# Side-chain preferences of a minibinder on an Ig-like SoxY domain

The binder covers a surface made of two strands and the short helix and loops that link and flank them, where aromatic side chains lie among serines and arginines. This surface belongs to an Ig-like SoxY domain-containing protein from Rhodospirillales. All structures and effects on binding are computed estimates, untested by experiment.

Target sequence: MDTTTRLNRRAVLAGTAVAAAALGFGAPAPAAAQEADELARKLMGPFKAKDGKVKLKMRDVAASGANEPITVTVDSPMTAADHVKAIHVLAEANPYPVVSSWYLTPRSGRAEVSFRMRLAKTQTVRAYAVTSDGEVWIARQDVTVTIGGCGG

Starting minibinder, 89 residues: MKVVVVSDEKIKEALEEEEDFKLSFEKENGDGKIAKIDGKEFLIYRPSKEPPFPIYIFDEEDNILLLITLAPDYLPDNILESLKKLAKQ

Predicted structure:
Amino acid sequence: MDTTTRLNRRAVLAGTAVAAAALGFGAPAPAAAQEADELARKLMGPFKAKDGKVKLKMRDVAASGANEPITVTVDSPMTAADHVKAIHVLAEANPYPVVSSWYLTPRSGRAEVSFRMRLAKTQTVRAYAVTSDGEVWIARQDVTVTIGGCGG
Amino acid sequence: MKVVVVSDEKIKEALEEEEDFKLSFEKENGDGKIAKIDGKEFLIYRPSKEPPFPIYIFDEEDNILLLITLAPDYLPDNILESLKKLAKQ
Repeated sequence: MDTTTRLNRRAVLAGTAVAAAALGFGAPAPAAAQEADELARKLMGPFKAKDGKVKLKMRDVAASGANEPITVTVDSPMTAADHVKAIHVLAEANPYPVVSSWYLTPRSGRAEVSFRMRLAKTQTVRAYAVTSDGEVWIARQDVTVTIGGCGG
Repeated sequence: MKVVVVSDEKIKEALEEEEDFKLSFEKENGDGKIAKIDGKEFLIYRPSKEPPFPIYIFDEEDNILLLITLAPDYLPDNILESLKKLAKQ
């Protein structure tokens, strides 16, 4: 029995609600926190971000910015009653500032994601976490790009 | 392991038919990939070529473990470290 290829139609429908507002069109990149603020608000609705639960690990100096490792860890037990629902990574000065969004459930296990991202130039990277109680948490990291980034 | 860009036409058809279905994958140009990492199997499924590029990750019981969207200029293999960590849980 091939249960690994079976697709639950209801679970897929529940999981297809992807925020179209993350498209980041139009404005010349002011490279500013203002555009990232607007995109974050489109992703998460109105919120007041809190410090404390999110740890953002990446180098503060990147040679090229083409393939920079990043780890986001959130202090959460990942239980049904208390878990991370989403992690959003934004790069304020990238052509597409919403770099990635990760939608988790308690079955995801640890609230920790690791990937590689592009930094177009020296900028601030933001990691947001939305917890199951509806609160939004943030961490920031300034990263200097020294050589050969896209338009740095 | 490679993450394969997946057409969403088959998903649309199945969702309109109201029945459970098994998603079939072409090995050469598949709509998704079963990845084995540390003995666990994950279905990695990407139903759309349009931004945001969703990637669904299911456990062996067909529960959604993780949904990921990536900016359009990213390569799909960028998430490998998270997949390895997920397999160890």

Initially, the binder's fourth strand pairs with the target around S101 and Y103, while its second helix runs along target S114 to R118. Each step edits the parent, meaning the best design so far.

## The paired strand and adjoining helix

Should the binder carry A14M/F21R/F25W/L70E, its affinity is predicted to fall, and no reliable pose emerges. The first three positions make no lasting target contact, while strand residue L70 grazes target V99 and S100. A charge may be unwelcome there, but the distant edits could equally disturb the fold.

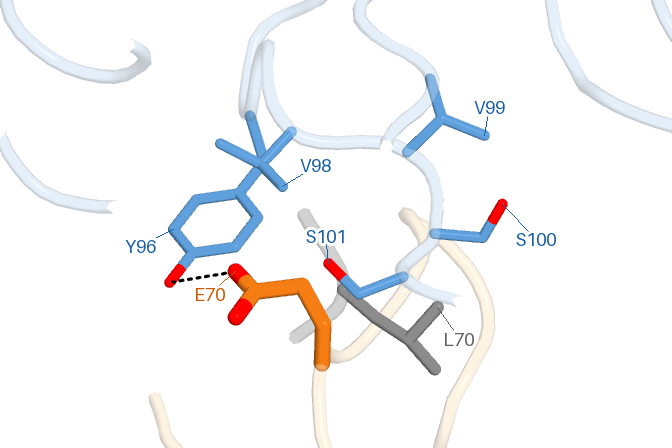
Binder edit L70E near target V99 and S100, with the old side chain gray, the new one orange and target residues blue. The close-ups each come from a single predicted structure, whose polar contacts are dashed; the discussion ignores those that don't recur across predictions.

Versus the parent, T69I is predicted to bind worse. Binder T69 pairs with target S101 through the backbone, which isoleucine could also do, so that contact does not explain why the variant has no dependable pose.

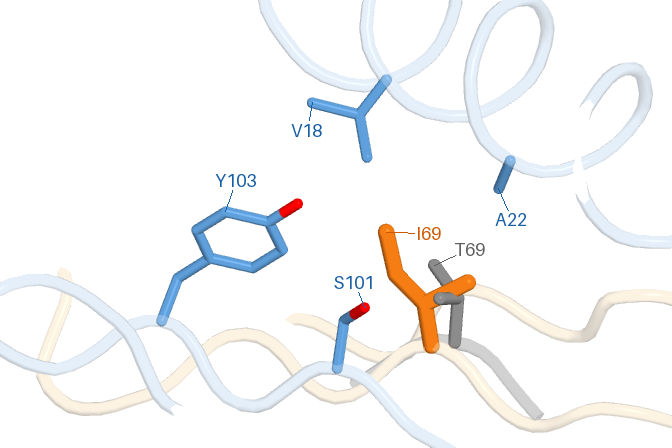
Binder edit T69I near target S101 and Y103.

Under E81Q, the modelled interaction is essentially unaffected, and the parent stays. Binder E81, on the second helix, rests against target S114 and forms a salt bridge with R116. Neutral glutamine keeps neither contact as the pose shifts, suggesting that this charge pair contributes little.

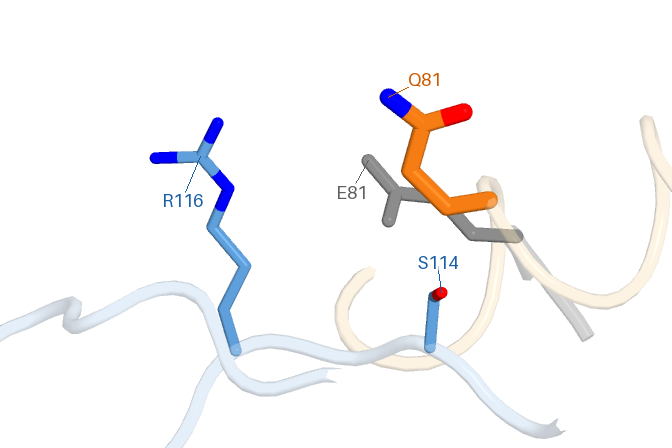
Binder edit E81Q beside target S114 and R116.

The next step, N63E/L67I/N78A/K85L, signals a possible gain in predicted affinity and becomes the parent. The pose shifts, but binder E63 still lies against target R107, and I67 retains backbone pairing and packing with target Y103. Binder A78 keeps a backbone hydrogen bond to target R116 but loses the side-chain one. Binder L85 packs against target E112, replacing lysine's salt bridge there and its hydrogen bond to S114. Glutamate suits an arginine neighbour and isoleucine suits a strand, though no edit can be credited alone.

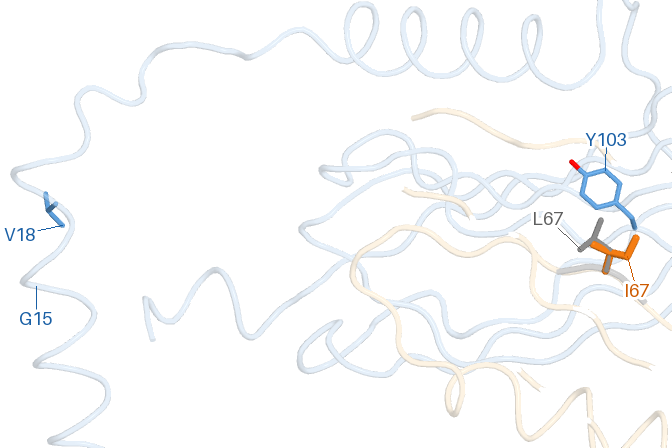
Binder edit L67I beside target Y103.

## The target's short helix and the binder's termini

Should the binder carry L65Y, its affinity is expected to drop. Like leucine, the strand tyrosine packs against target R107 and hydrogen-bonds through its backbone to S108. The pose shifts, perhaps to accommodate the ring, but the contacts leave the loss unexplained.

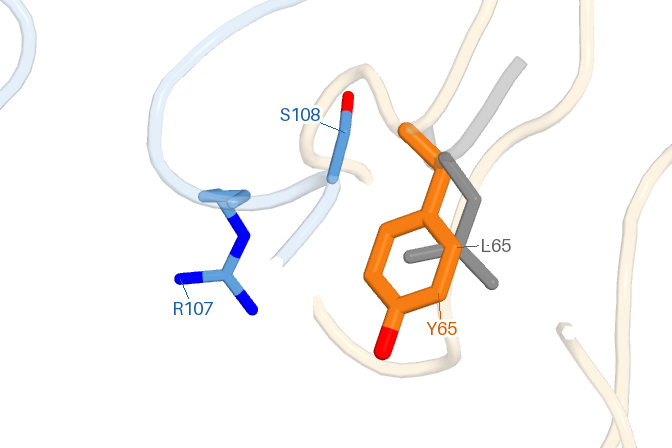
Binder edit L65Y near target R107 and S108, with the old binder superposed on the new pose.

Compared with the parent, I67L/A71P/E81Q/L86N binds far worse in the model and finds no credible pose. Previously, binder I67 pairs with target Y103, A71 pairs with V99, E81 touches S114 and L86 brushes S108. Proline lacks a backbone amide hydrogen and could interrupt the pairing, though its effect is not isolated.

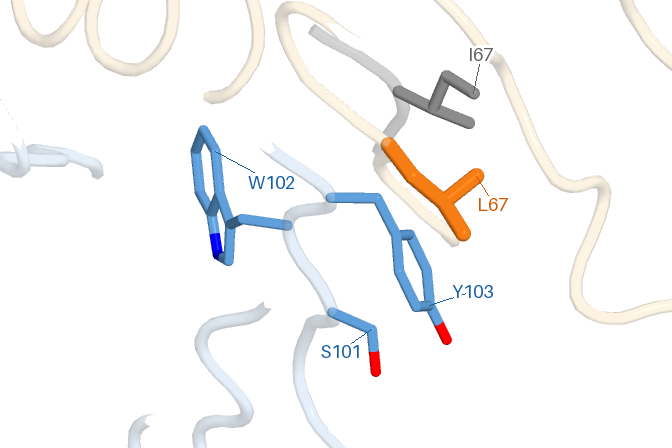
Binder edit I67L, placed in the parent's pose near target W102 and Y103.

With V5M, the predicted interaction is about unchanged, so the parent stands. Neither side chain at this N-terminal loop position makes sustained contact with the target.

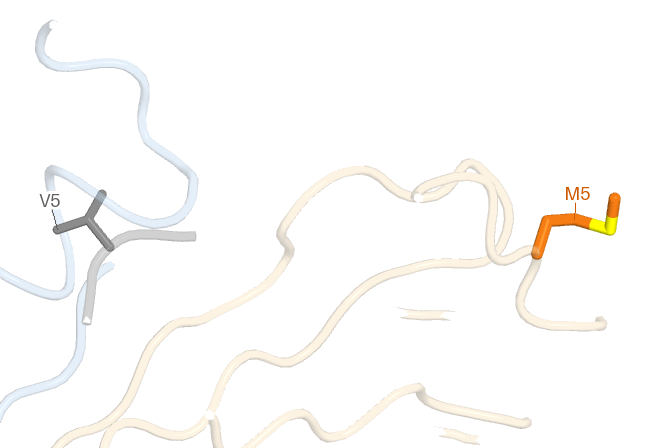
Binder edit V5M, with the old binder superposed on the new pose and no target residue close enough to draw.

D59N/S82D/L85P/Q89M points to a possible loss of predicted affinity, with no trustworthy pose. In the parent, binder D59 forms a salt bridge with target R107, S82 packs on W102 and hydrogen-bonds to S114, L85 meets E112, and Q89 bonds to the backbone of S108 and R110. Aspartate beside an aromatic ring and proline within a helix are both plausible liabilities.

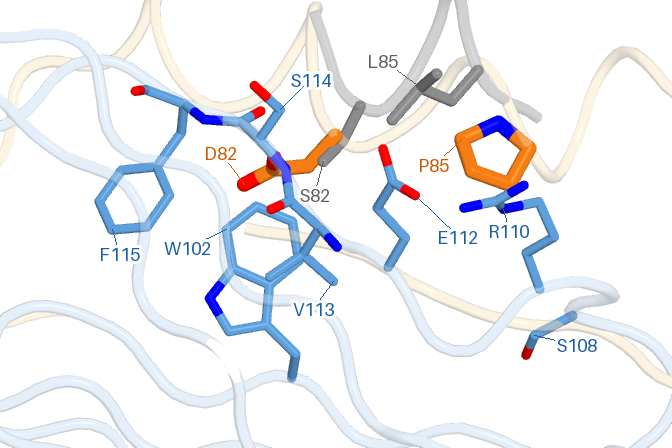
Binder edits S82D/L85P, placed in the parent's pose near target W102, E112 and S114.

Should the binder carry V3Y, its computed affinity holds roughly steady, and the edit is not kept. This N-terminal position stays clear of the interface. The pose shifts and binder F58 reaches target V12, without evident benefit.

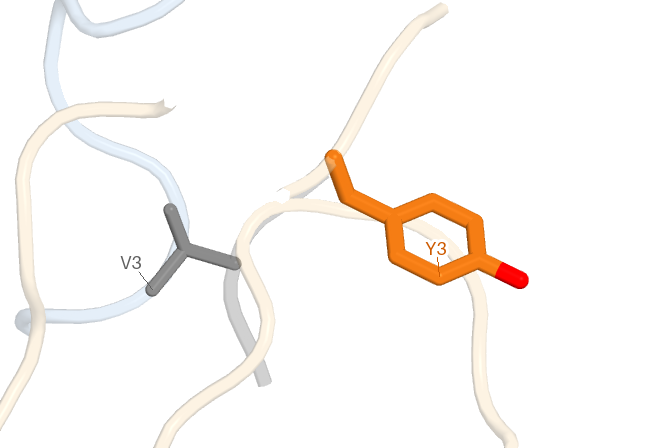
Binder edit V3Y, with the old binder superposed on the new pose and no target residue within drawing range.

## The surface around target W102

Relative to the parent, S82R is predicted to bind less well, and its placement is uncertain. The binder's small serine sits against target W102 and hydrogen-bonds to the backbone of S114. A long, charged arginine probably cannot fit the same space.

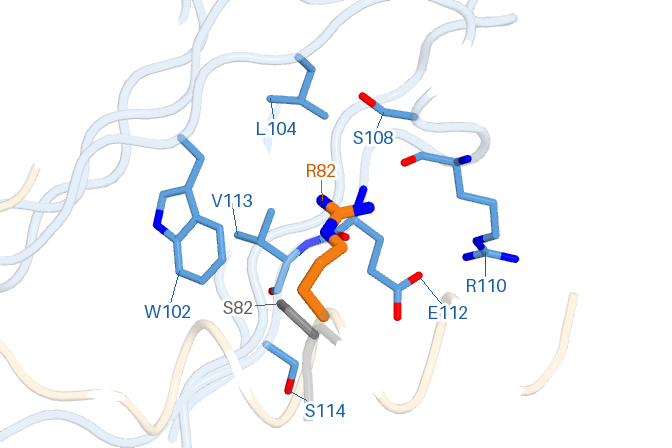
Binder edit S82R, placed in the parent's pose near target W102 and S114.

Under L70M, the modelled interaction is strongly favoured, and this variant becomes the parent. Where leucine only grazes target V99 and S100, methionine packs against S100, W102 and F115. Its flexible, unbranched chain probably reaches aromatic surface that leucine cannot. As the pose shifts, binder Y74 gains packing on target R116 and a hydrogen bond to the backbone of A66. Binder A71 releases target V99 and P72 leaves Y96, apparently an affordable exchange.

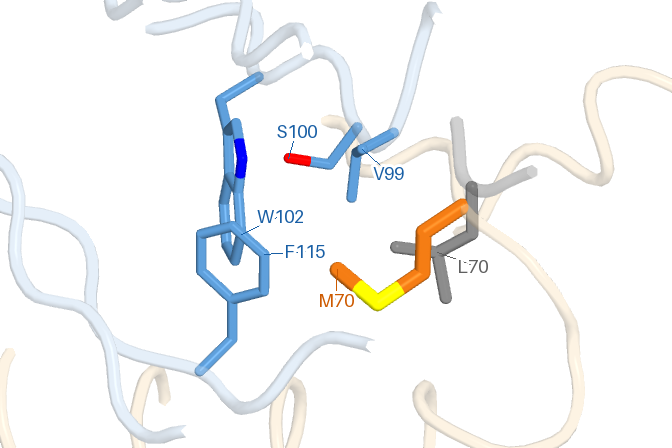
Binder edit L70M among target S100, W102 and F115.

For E63Y/L65N/M70Y/E81N, the forecast is a large affinity loss. The pose moves: binder Y63 and N65 no longer pack on target R107, and Y70 merely skims V98 and V99 instead of reaching W102 and F115. Binder N81 bonds to the backbone of target S114, but I67 loses its packing on Y103 and Y74 on M117. A rigid ring may be a poor substitute for methionine, although the edits cannot be separated.

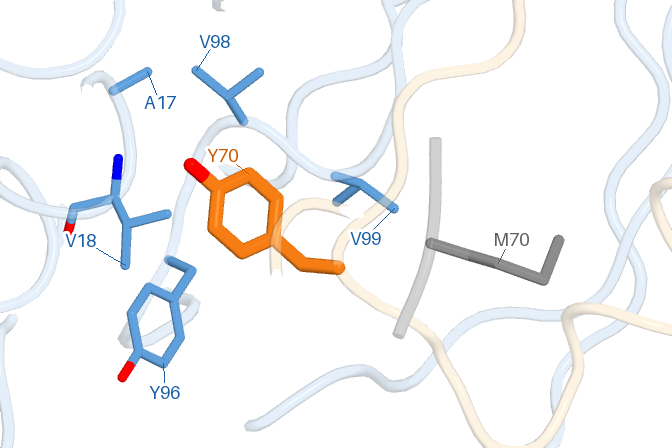
Binder edit M70Y near target V98 and V99, with the old binder superposed on the new pose.

Should the binder carry I64A/T69N/A78I/L85R, its affinity is expected to fall sharply. Binder A64 loses the backbone hydrogen bond to target T105, while N69 still pairs with S101 and R85 still lies against E112. Binder I78 packs on target W102 and F115, which alanine scarcely touches, but M70 loses W102 in the shifted pose. The larger helix residue may compete with methionine for this surface.

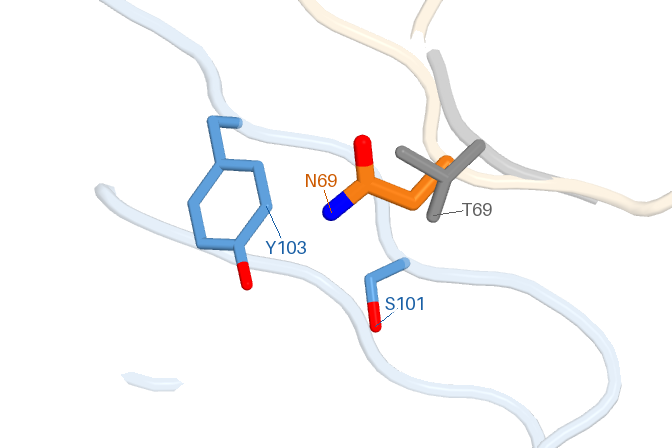
Binder edit T69N near target S101 and Y103, with the old binder superposed on the new pose.

Against the parent, L65E/L66M/M70R/Y74L is predicted to bind much worse, and no convincing pose forms. In the parent, binder L65 packs on target R107, L66 on W102 and L104, M70 on W102 and F115, and Y74 on R116 to R118. Charges replacing nonpolar side chains are likely costly, and leucine lacks tyrosine's hydroxyl for bonding to target A66, but the blame cannot be apportioned.

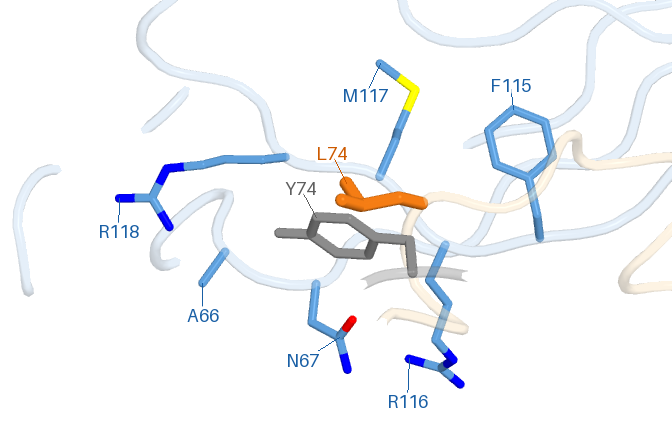
Binder edit Y74L, placed in the parent's pose near target A66 and R116 to R118.

## The charged rim and the strand pairing

With D59N/E63K/I67V/E81K, the computed interaction is largely unaffected, and the parent is retained. The salt bridges from binder positions 59 and 61 to target R107 disappear, though K63 still packs there. Binder K81 touches target S114 but brings a positive charge near R116. Binder V67 preserves the pairing and packing with target Y103, which binder I11 and L15 now also touch. Either the rim charges matter little or the added packing compensates.

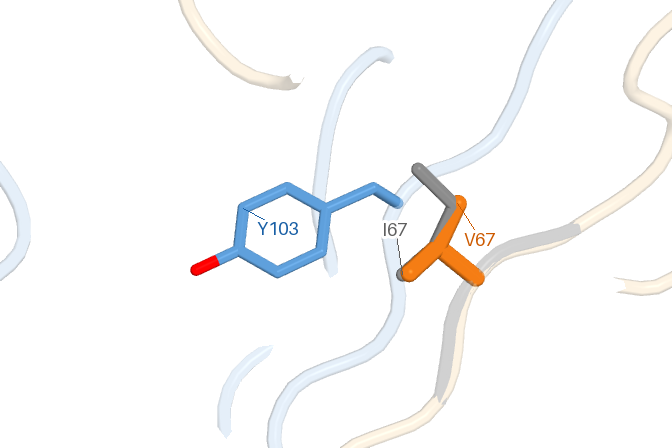
Binder edit I67V beside target Y103.

L65H/Y74W/A78V/S82I raises the prospect of a large loss in predicted affinity, with no well-defined pose. The step alters binder L65, against target R107, and enlarges three helix residues: Y74, along target R116 to R118, and A78 and S82, both lightly touching W102. Crowding of the helix face is a plausible but unproven cause.

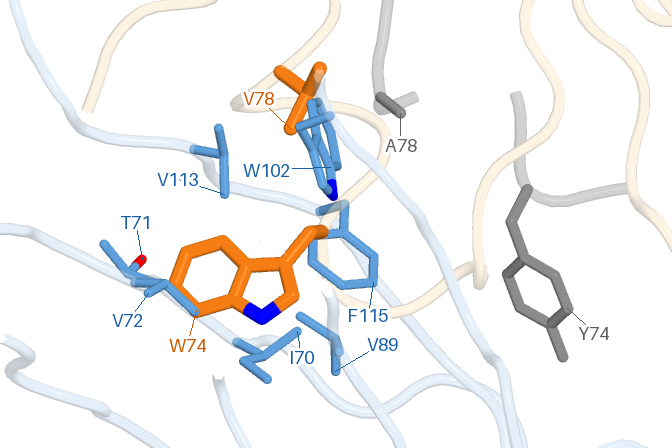
Binder edits Y74W/A78V, placed in the parent's pose near target W102 and F115.

Should the present parent carry T69I, its predicted affinity drops steeply. The backbone bond to target S101 survives, but the pose reverts toward the earlier arrangement. Binder A71 and P72 regain target V99 and Y96, while M70 loses W102 and Y74 loses its bond to A66 and packing on R116. Since the asparagine-containing variant also separates M70 from W102, threonine may help set the strand's position.

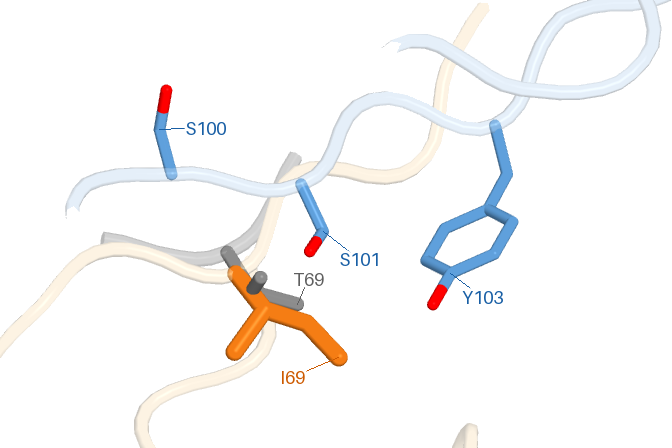
Binder edit T69I near target S100, S101 and Y103.

Versus the parent, I68R is modelled to bind far worse. The binder's isoleucine packs on target W102, whereas arginine lies against Y103 and pairs with S101. Binder L66 now pairs with target Y103, and I64 leaves T105 to take over L65's contacts with R107 and S108. The strand appears to slip by one residue, probably because arginine is ill suited to burial against W102.

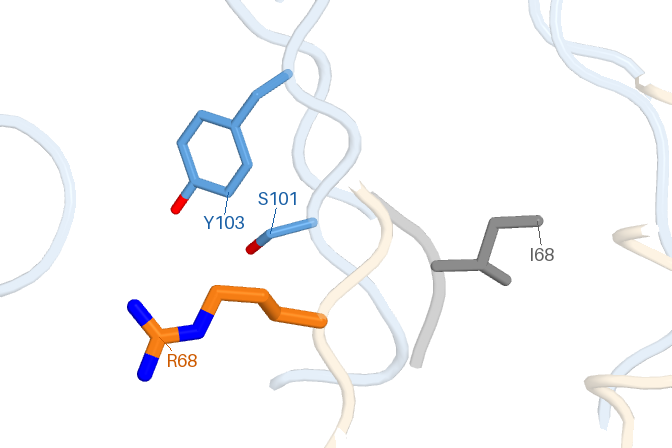
Binder edit I68R near target S101 and Y103, with the old binder superposed on the new pose.

## What the target surface favours

The best design carries N63E/L67I/L70M/N78A/K85L. It is predicted to bind far better than the starting design, with a confidently modelled interface.

Final sequence: MKVVVVSDEKIKEALEEEEDFKLSFEKENGDGKIAKIDGKEFLIYRPSKEPPFPIYIFDEEDEILLIITMAPDYLPDAILESLKLLAKQ

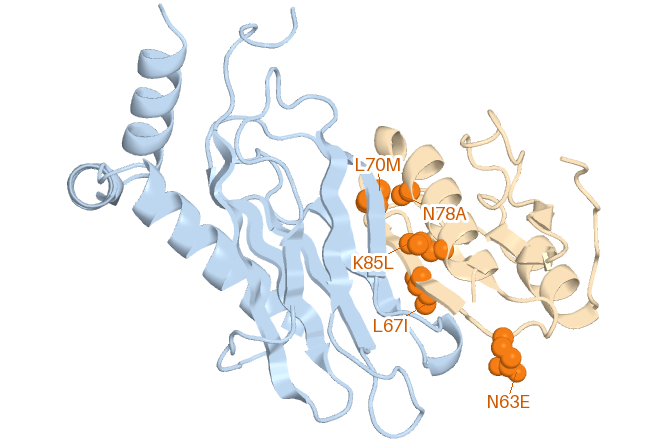
The final complex, with the target pale blue, the binder pale orange and side chains that differ from the start shown as orange spheres.

The predictions favour a binder strand paired in register with target S101 and Y103, presenting nonpolar L66, I68 and M70 to W102. Methionine at 70, which also reaches target F115, is the clearest single gain. On the same strand, they favour leucine at 65, threonine at 69, and isoleucine or possibly valine at 67. On the binder helix, Y74 spans target R116 to R118, and small residues seem preferable at 78 and 82, although the evidence for 74 and 78 comes from combined edits. The charges at binder 59, 63 and 81 appear more negotiable. The models argue against charge or excess bulk facing target W102, isoleucine at 69, tyrosine at 65 and, more tentatively, new prolines along the binding strand or helix.